# Mutations in a minibinder against a bacterial NIPSNAP protein

The target was a bacterial NIPSNAP protein.

Target sequence: MGLRTLFLMGLYFFGYAAALGQRPVYQLRIYKLHAGNEQHFHKRFSEQCMPIMRRYGFDIVFTSESGEAGHKDFVYLLRWKDRDTQNAAWKRFLADPEWVEIKRVTAARWGDLVDEVQDRSLDLLPYTPKPSQVP

Starting binder sequence: MIRIRLPDSDGELIIDGNEVYYDKGGKPYDLKDIKSDAELYEIAQDLYDAAKENPEKRERLQKAYKKVLKYLAQ

Folding the sequences together gives this model.
């Protein structure tokens, strides 16, 4: 095994080990939106929730909506450095007094915005493209 | 009806049909009246972990978990 081959094998192994040490934790959130309150949910989420979430280091990979009229799901994906960071950020966000007041006001005015929540921890598969590979 | 003793809790979480509330000293409380949203987040995590550890109660614990998540999303 030549010197050039050993160097390339070393670079491959190092890159793989570094990727393992930086493996993020993904959290998929699926909300069944209350029929008739979809726009109130979207307005609150985009205009108030997301800016406050950024305050606490929430990394929102995407937001999306699926389904038909009256049966809409709001689906978004969060990326975290690790589970301890995830848990600390959620606790801080939910304790934020601005967010607490926003939720109180919207509940008093519109009632429930969400009928069901699913929260799924996702394990990244090894063939998933790394973020630095996407322009 | 399900009664759950939570870690570091002086009471029990009650799951009865569509109702989820906290019972302390024989007096039921709405979760909003006695727990902050951050504390409810910790309760949700405890319910999730309890469901993994108690297969015989898993379905009811997962139902309670989902109700707490719905509550936090409003």

All structures were computational models, and the effects on binding were predicted from them rather than measured.

## A38F/L72W

The double mutant A38F/L72W scored far below the starting binder, which served as the first baseline. Binder A38, in helix 1, had only grazed target K91, L94 and A95, while L72, in helix 2, had rested against target L94 and made a backbone hydrogen bond to K103. The mutant could not be placed reliably on the target. Two aromatic rings may have overcrowded the area around L94, although their effects were not separated.

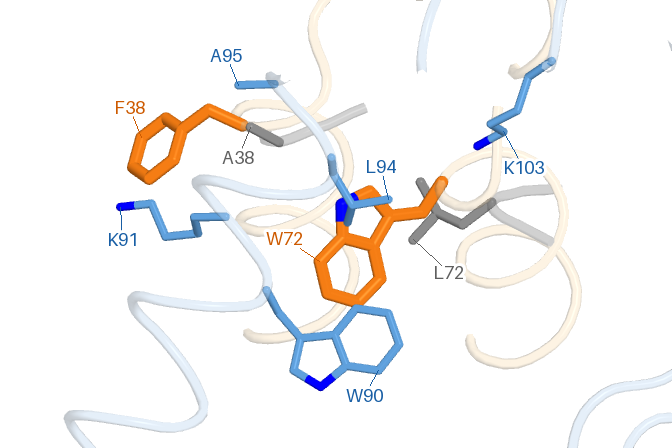
A38F/L72W laid onto the baseline pose, with old side chains in gray, new ones in orange and target W90, K91, L94, A95 and K103 in blue. The close-ups each come from a single predicted structure, whose polar contacts are dashed; some don't hold up in repeat predictions, and the text doesn't count them.

## Y41Q

Y41Q was predicted to weaken binding. From binder helix 1, the tyrosine had hydrogen-bonded to target N87 and lain against N87, W90, K91 and L94. Glutamine retained only the L94 contact, and binder E42 stopped packing against target K91. A slim, polar amide probably could not cover this helical surface as the ring had.

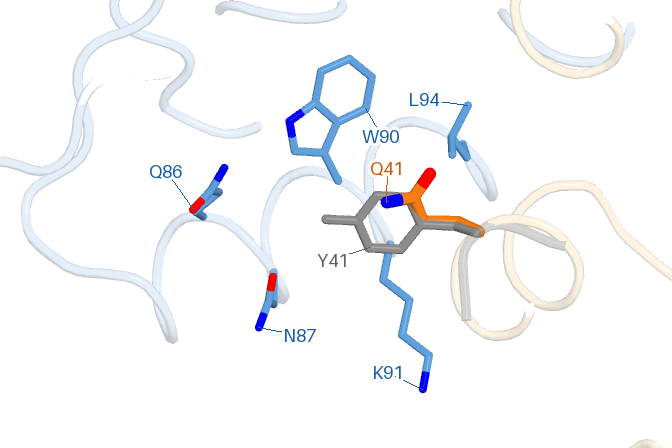
Y41Q with target Q86, N87, W90, K91 and L94.

## A73V

With A73V, predicted affinity fell sharply. Binder A73, at the end of helix 2, had sat against target V114, its backbone hydrogen-bonded to R44. The valine backbone bonded to target K103 instead, and the binder shifted, with its Y41 exchanging contacts at target N87 and K91 for hydrogen bonds to Q27 and Q86. The space beside V114 seemed too tight for a branched side chain.

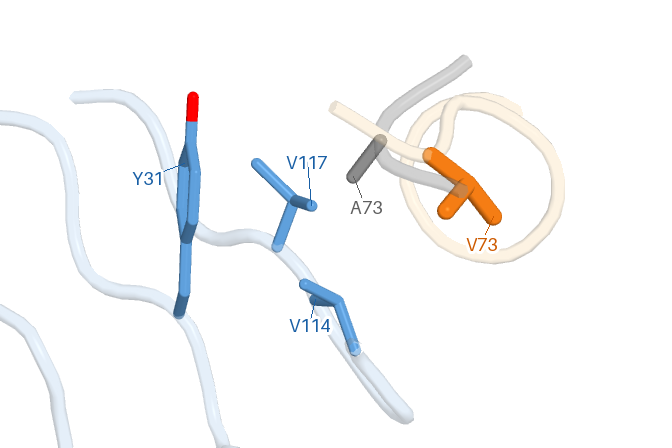
A73V with target Y31, V114 and V117.

## L72Y

L72Y made the modelled interaction much weaker. Tyrosine still touched target L94, but the backbone hydrogen bond to K103 disappeared. Binder A73 also lost its hold on target R44 and V114, and binder Q74 its bond to the target L113 backbone. New contacts from binder Y48 and D49 to target R83 did not compensate, suggesting that the bulky ring had unseated an important anchor at the binder's C-terminus.

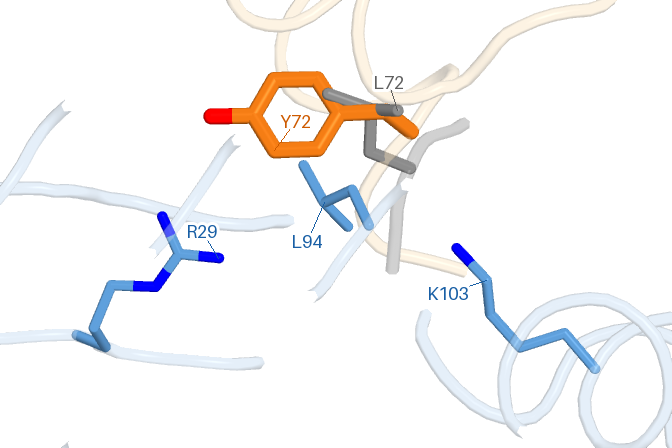
L72Y with target R29, L94 and K103.

## E42D/L72V

In the E42D/L72V mutant, the modelled interface deteriorated markedly. The shorter acid in helix 1 kept the salt bridge to target K91, whereas V72 reached target L94 but lacked the backbone bond to K103. Binder Y41 lost its hydrogen bond to target N87 and its packing with K91, and binder K70 no longer packed against target D115, although binder Q45 and D49 engaged target R83. Valine may have been too short to seat helix 2, but a cost from E42D could not be excluded.

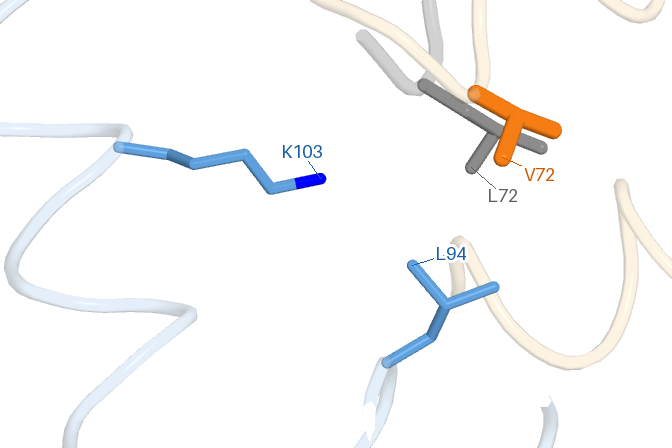
L72V with target L94 and K103.

## Y41E

The Y41E mutant scored far below the baseline. No dependable binding arrangement emerged, so its contacts could not be assessed. As with glutamine, the ring that had covered target N87, W90, K91 and L94 was gone, and a negative charge beside the nonpolar W90 and L94 plausibly added a desolvation penalty.

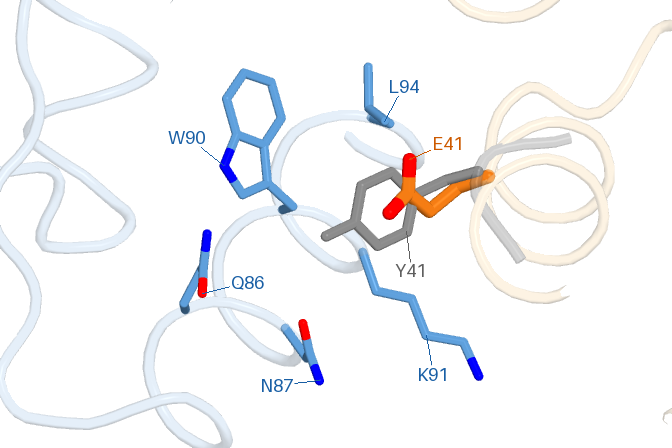
Y41E with target Q86, N87, W90, K91 and L94.

## I4L/L72I

I4L/L72I was predicted to strengthen binding and became the baseline. Binder position 4, in strand 1, made no persistent target contact with either residue. I72 preserved both the packing against target L94 and the backbone bond to K103, so the contacts did not explain the gain. Isoleucine may have fitted better at the same volume, or L4 may have adjusted the binder's own fold.

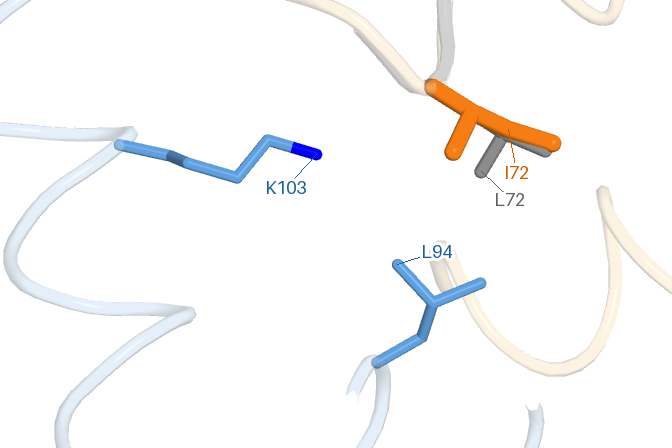
L72I with target L94 and K103.

## S36D

S36D lowered predicted affinity and was not retained. Neither serine nor aspartate at this binder loop position, just before helix 1, engaged the target steadily. The contacts offered no explanation for the decline.

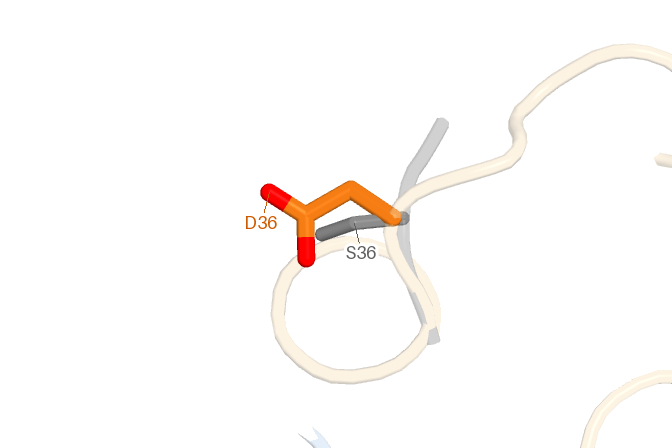
S36D, with no target residue near enough to be drawn.

## Y65R

With Y65R, the modelled interaction got stronger, and the mutation joined I4L/L72I in the baseline. The tyrosine in binder helix 2 had only brushed target D119, whereas arginine formed a salt bridge with its side chain and a hydrogen bond to its backbone. A long, positive side chain evidently suited this acidic strand position. Helix 1 contacts changed too: binder A38 settled against target K91, while Y41 gave up its K91 packing and N87 hydrogen bond and bonded to target Q27 and Q86.

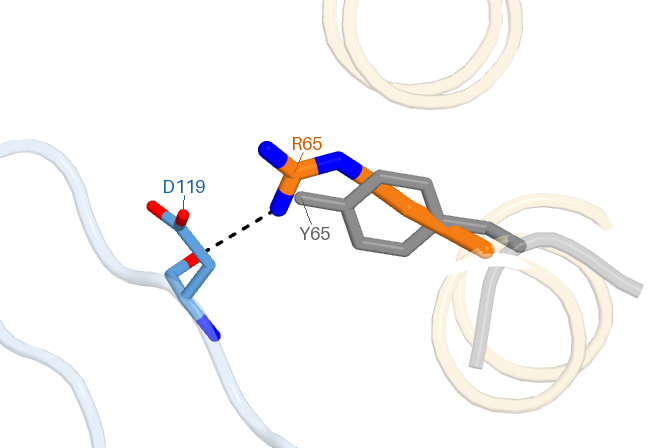
Y65R with target D119.

## L13V/D30R

L13V/D30R scored below the new baseline. Binder positions 13, in strand 2, and 30, in a loop, had no lasting target contact before or after mutation. Nevertheless, binder Y41 lost its hydrogen bond to target Q27, and binder R65 its salt bridge to target D119. An indirect effect through the binder's fold was plausible, but could not be assigned to either mutation.

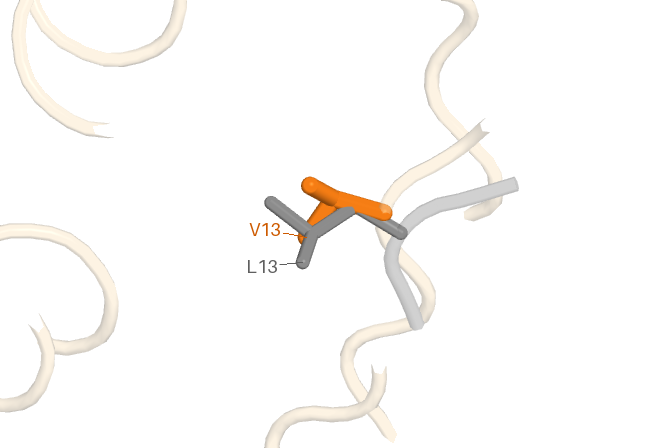
L13V, with no target residue near enough to be drawn.

## A38V

After A38V, predicted affinity fell. Valine extended the packing from target K91 alone to L94 and A95 as well, and binder Y48 met target R83. However, binder Y41 traded its bonds to target Q27 and Q86 for its earlier N87 and K91 contacts, and the salt bridge from binder R65 to target D119 broke. The added bulk may have nudged the binder enough to cost more elsewhere than it gained locally.

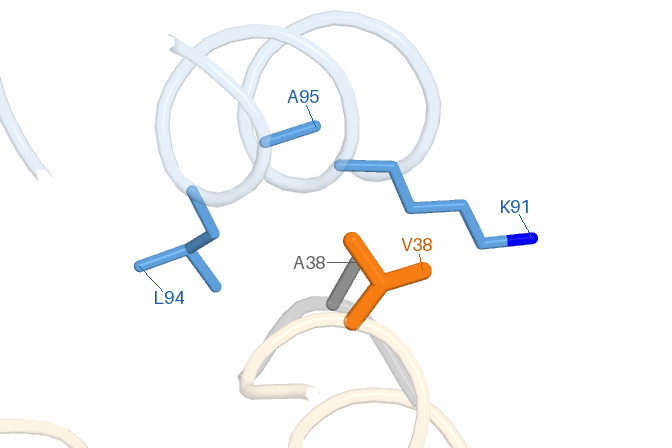
A38V with target K91, L94 and A95.

## V68A/I72L

V68A/I72L, which restored the original leucine, weakened the modelled interaction. Binder position 68 in helix 2 had no stable target contact in either form, and L72 engaged target L94 and K103 as I72 had. Binder Y41 again switched from target Q27 and Q86 toward N87 and K91, and binder K70 lost a hydrogen bond to the target D115 backbone. The result was consistent with a preference for isoleucine, but V68A could also have loosened the binder's internal packing.

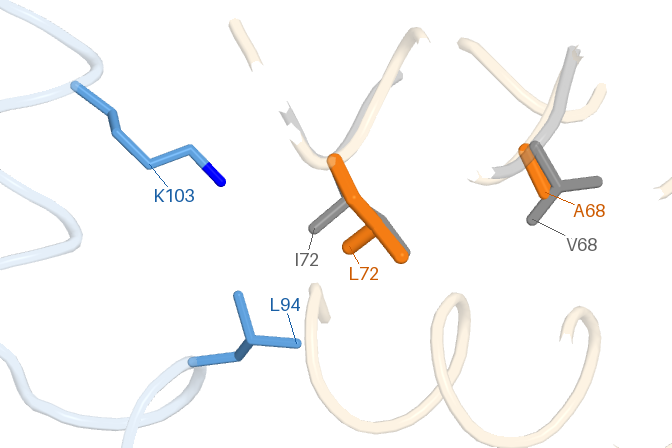
V68A/I72L with target L94 and K103.

## G25Q/D37N

G25Q/D37N was predicted to weaken binding greatly. Binder loop position 25 formed no regular target contact with either residue. In helix 1, N37 still lay against target L94 but lacked the salt bridge that D37 had made with target K103. Because asparagine closely matches aspartate in size, the missing charge was the likeliest cause, although replacing a loop glycine may also have mattered.

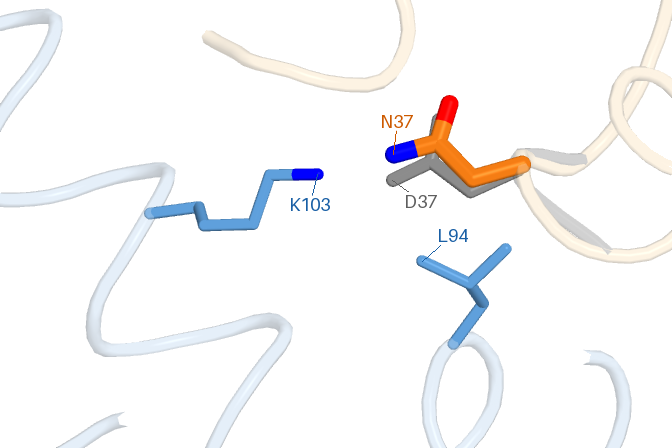
D37N with target L94 and K103.

## Q45E

Q45E left predicted affinity essentially unchanged and was not carried forward. This binder helix 1 residue exchanged a hydrogen bond to target N87 for a salt bridge to R83, while binder K70 lost its bond to the target D115 backbone. The gain and losses appeared to cancel.

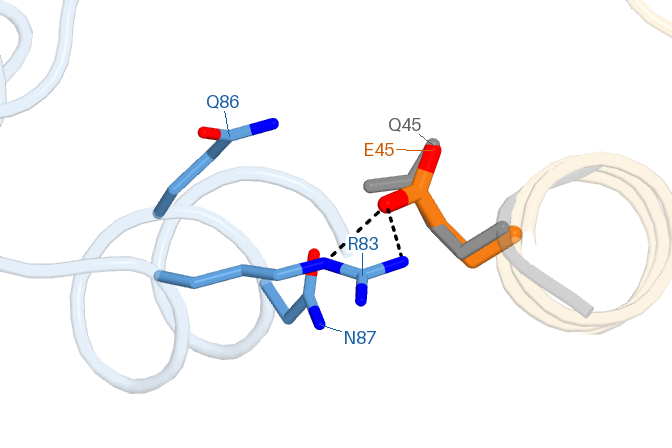
Q45E with target R83, Q86 and N87.

## D37L/Y41I

The D37L/Y41I mutant scored far below the baseline, and its position on the target was uncertain. The mutations removed both the carboxylate that had paired with target K103 and the phenol that had bonded to target Q27 and Q86 while covering N87, W90 and L94. Aliphatic side chains cannot supply those polar interactions, so hydrophobicity alone was presumably insufficient here.

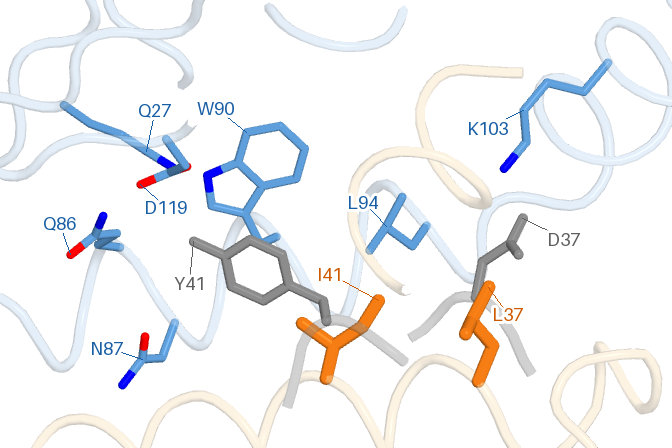
D37L/Y41I with target residues including Q27, Q86, N87, W90, L94 and K103.

## D37M/D49T

With D37M/D49T, the modelled interface deteriorated severely. Methionine stayed against target L94 without the K103 salt bridge, and threonine, farther along helix 1, gave up the bridge from binder D49 to target R83. Binder Y41 packing and Q45 hydrogen bonding at target N87 also vanished, as did the bond from binder K70 to target D115, though binder L69 gained contact with target D119. Removing the acids probably loosened helix 1 from the target, but their separate contributions were unresolved.

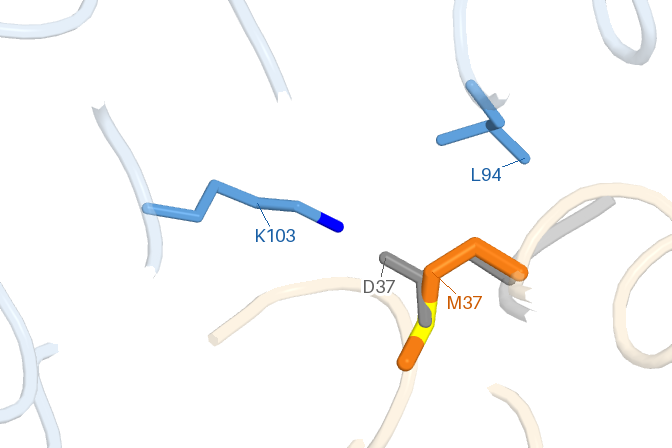
D37M with target L94 and K103.

## Final design and predicted preferences

The best design carried I4L/Y65R/L72I. It scored above the starting binder, and its interface was modelled with confidence.

Final binder sequence: MIRLRLPDSDGELIIDGNEVYYDKGGKPYDLKDIKSDAELYEIAQDLYDAAKENPEKRERLQKARKKVLKYIAQ

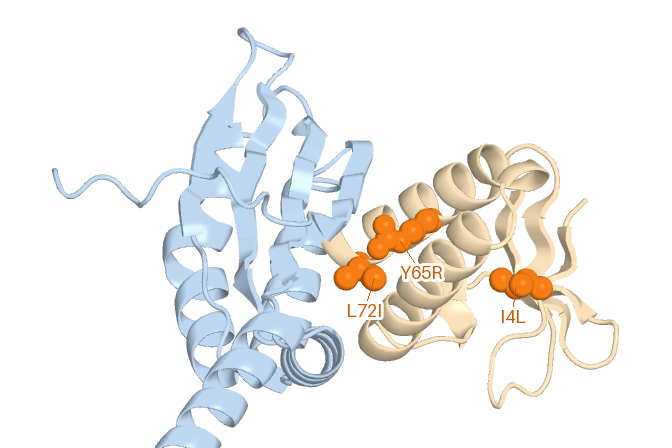
The final complex, with the target in pale blue, the binder in pale orange and the I4L/Y65R/L72I side chains as orange spheres.

In binder helix 1, the predictions favored tyrosine at position 41, with its ring against target N87, W90 and L94 and hydrogen bonds to Q27 and Q86. Around it, binder D37, E42 and D49 paired with target K103, K91 and R83, respectively. Every mutant lacking D37 scored far lower, although each carried a second mutation. Position 38 favored alanine over valine, while position 45 accepted glutamine or glutamate.

In helix 2, the predictions favored arginine at 65 opposite target D119, a medium-sized aliphatic residue at 72 against target L94 (tentatively isoleucine), and alanine at 73 beside target V114. Binder K66, L69, K70 and Q74 completed the interface along target D112 to Q118 and at R44, but were not varied. The changes to avoid, according to the models, were added bulk at binder positions 38, 72 or 73, loss of the tyrosine at 41 and, less certainly, a neutral residue at 37 or a shorter one at 72.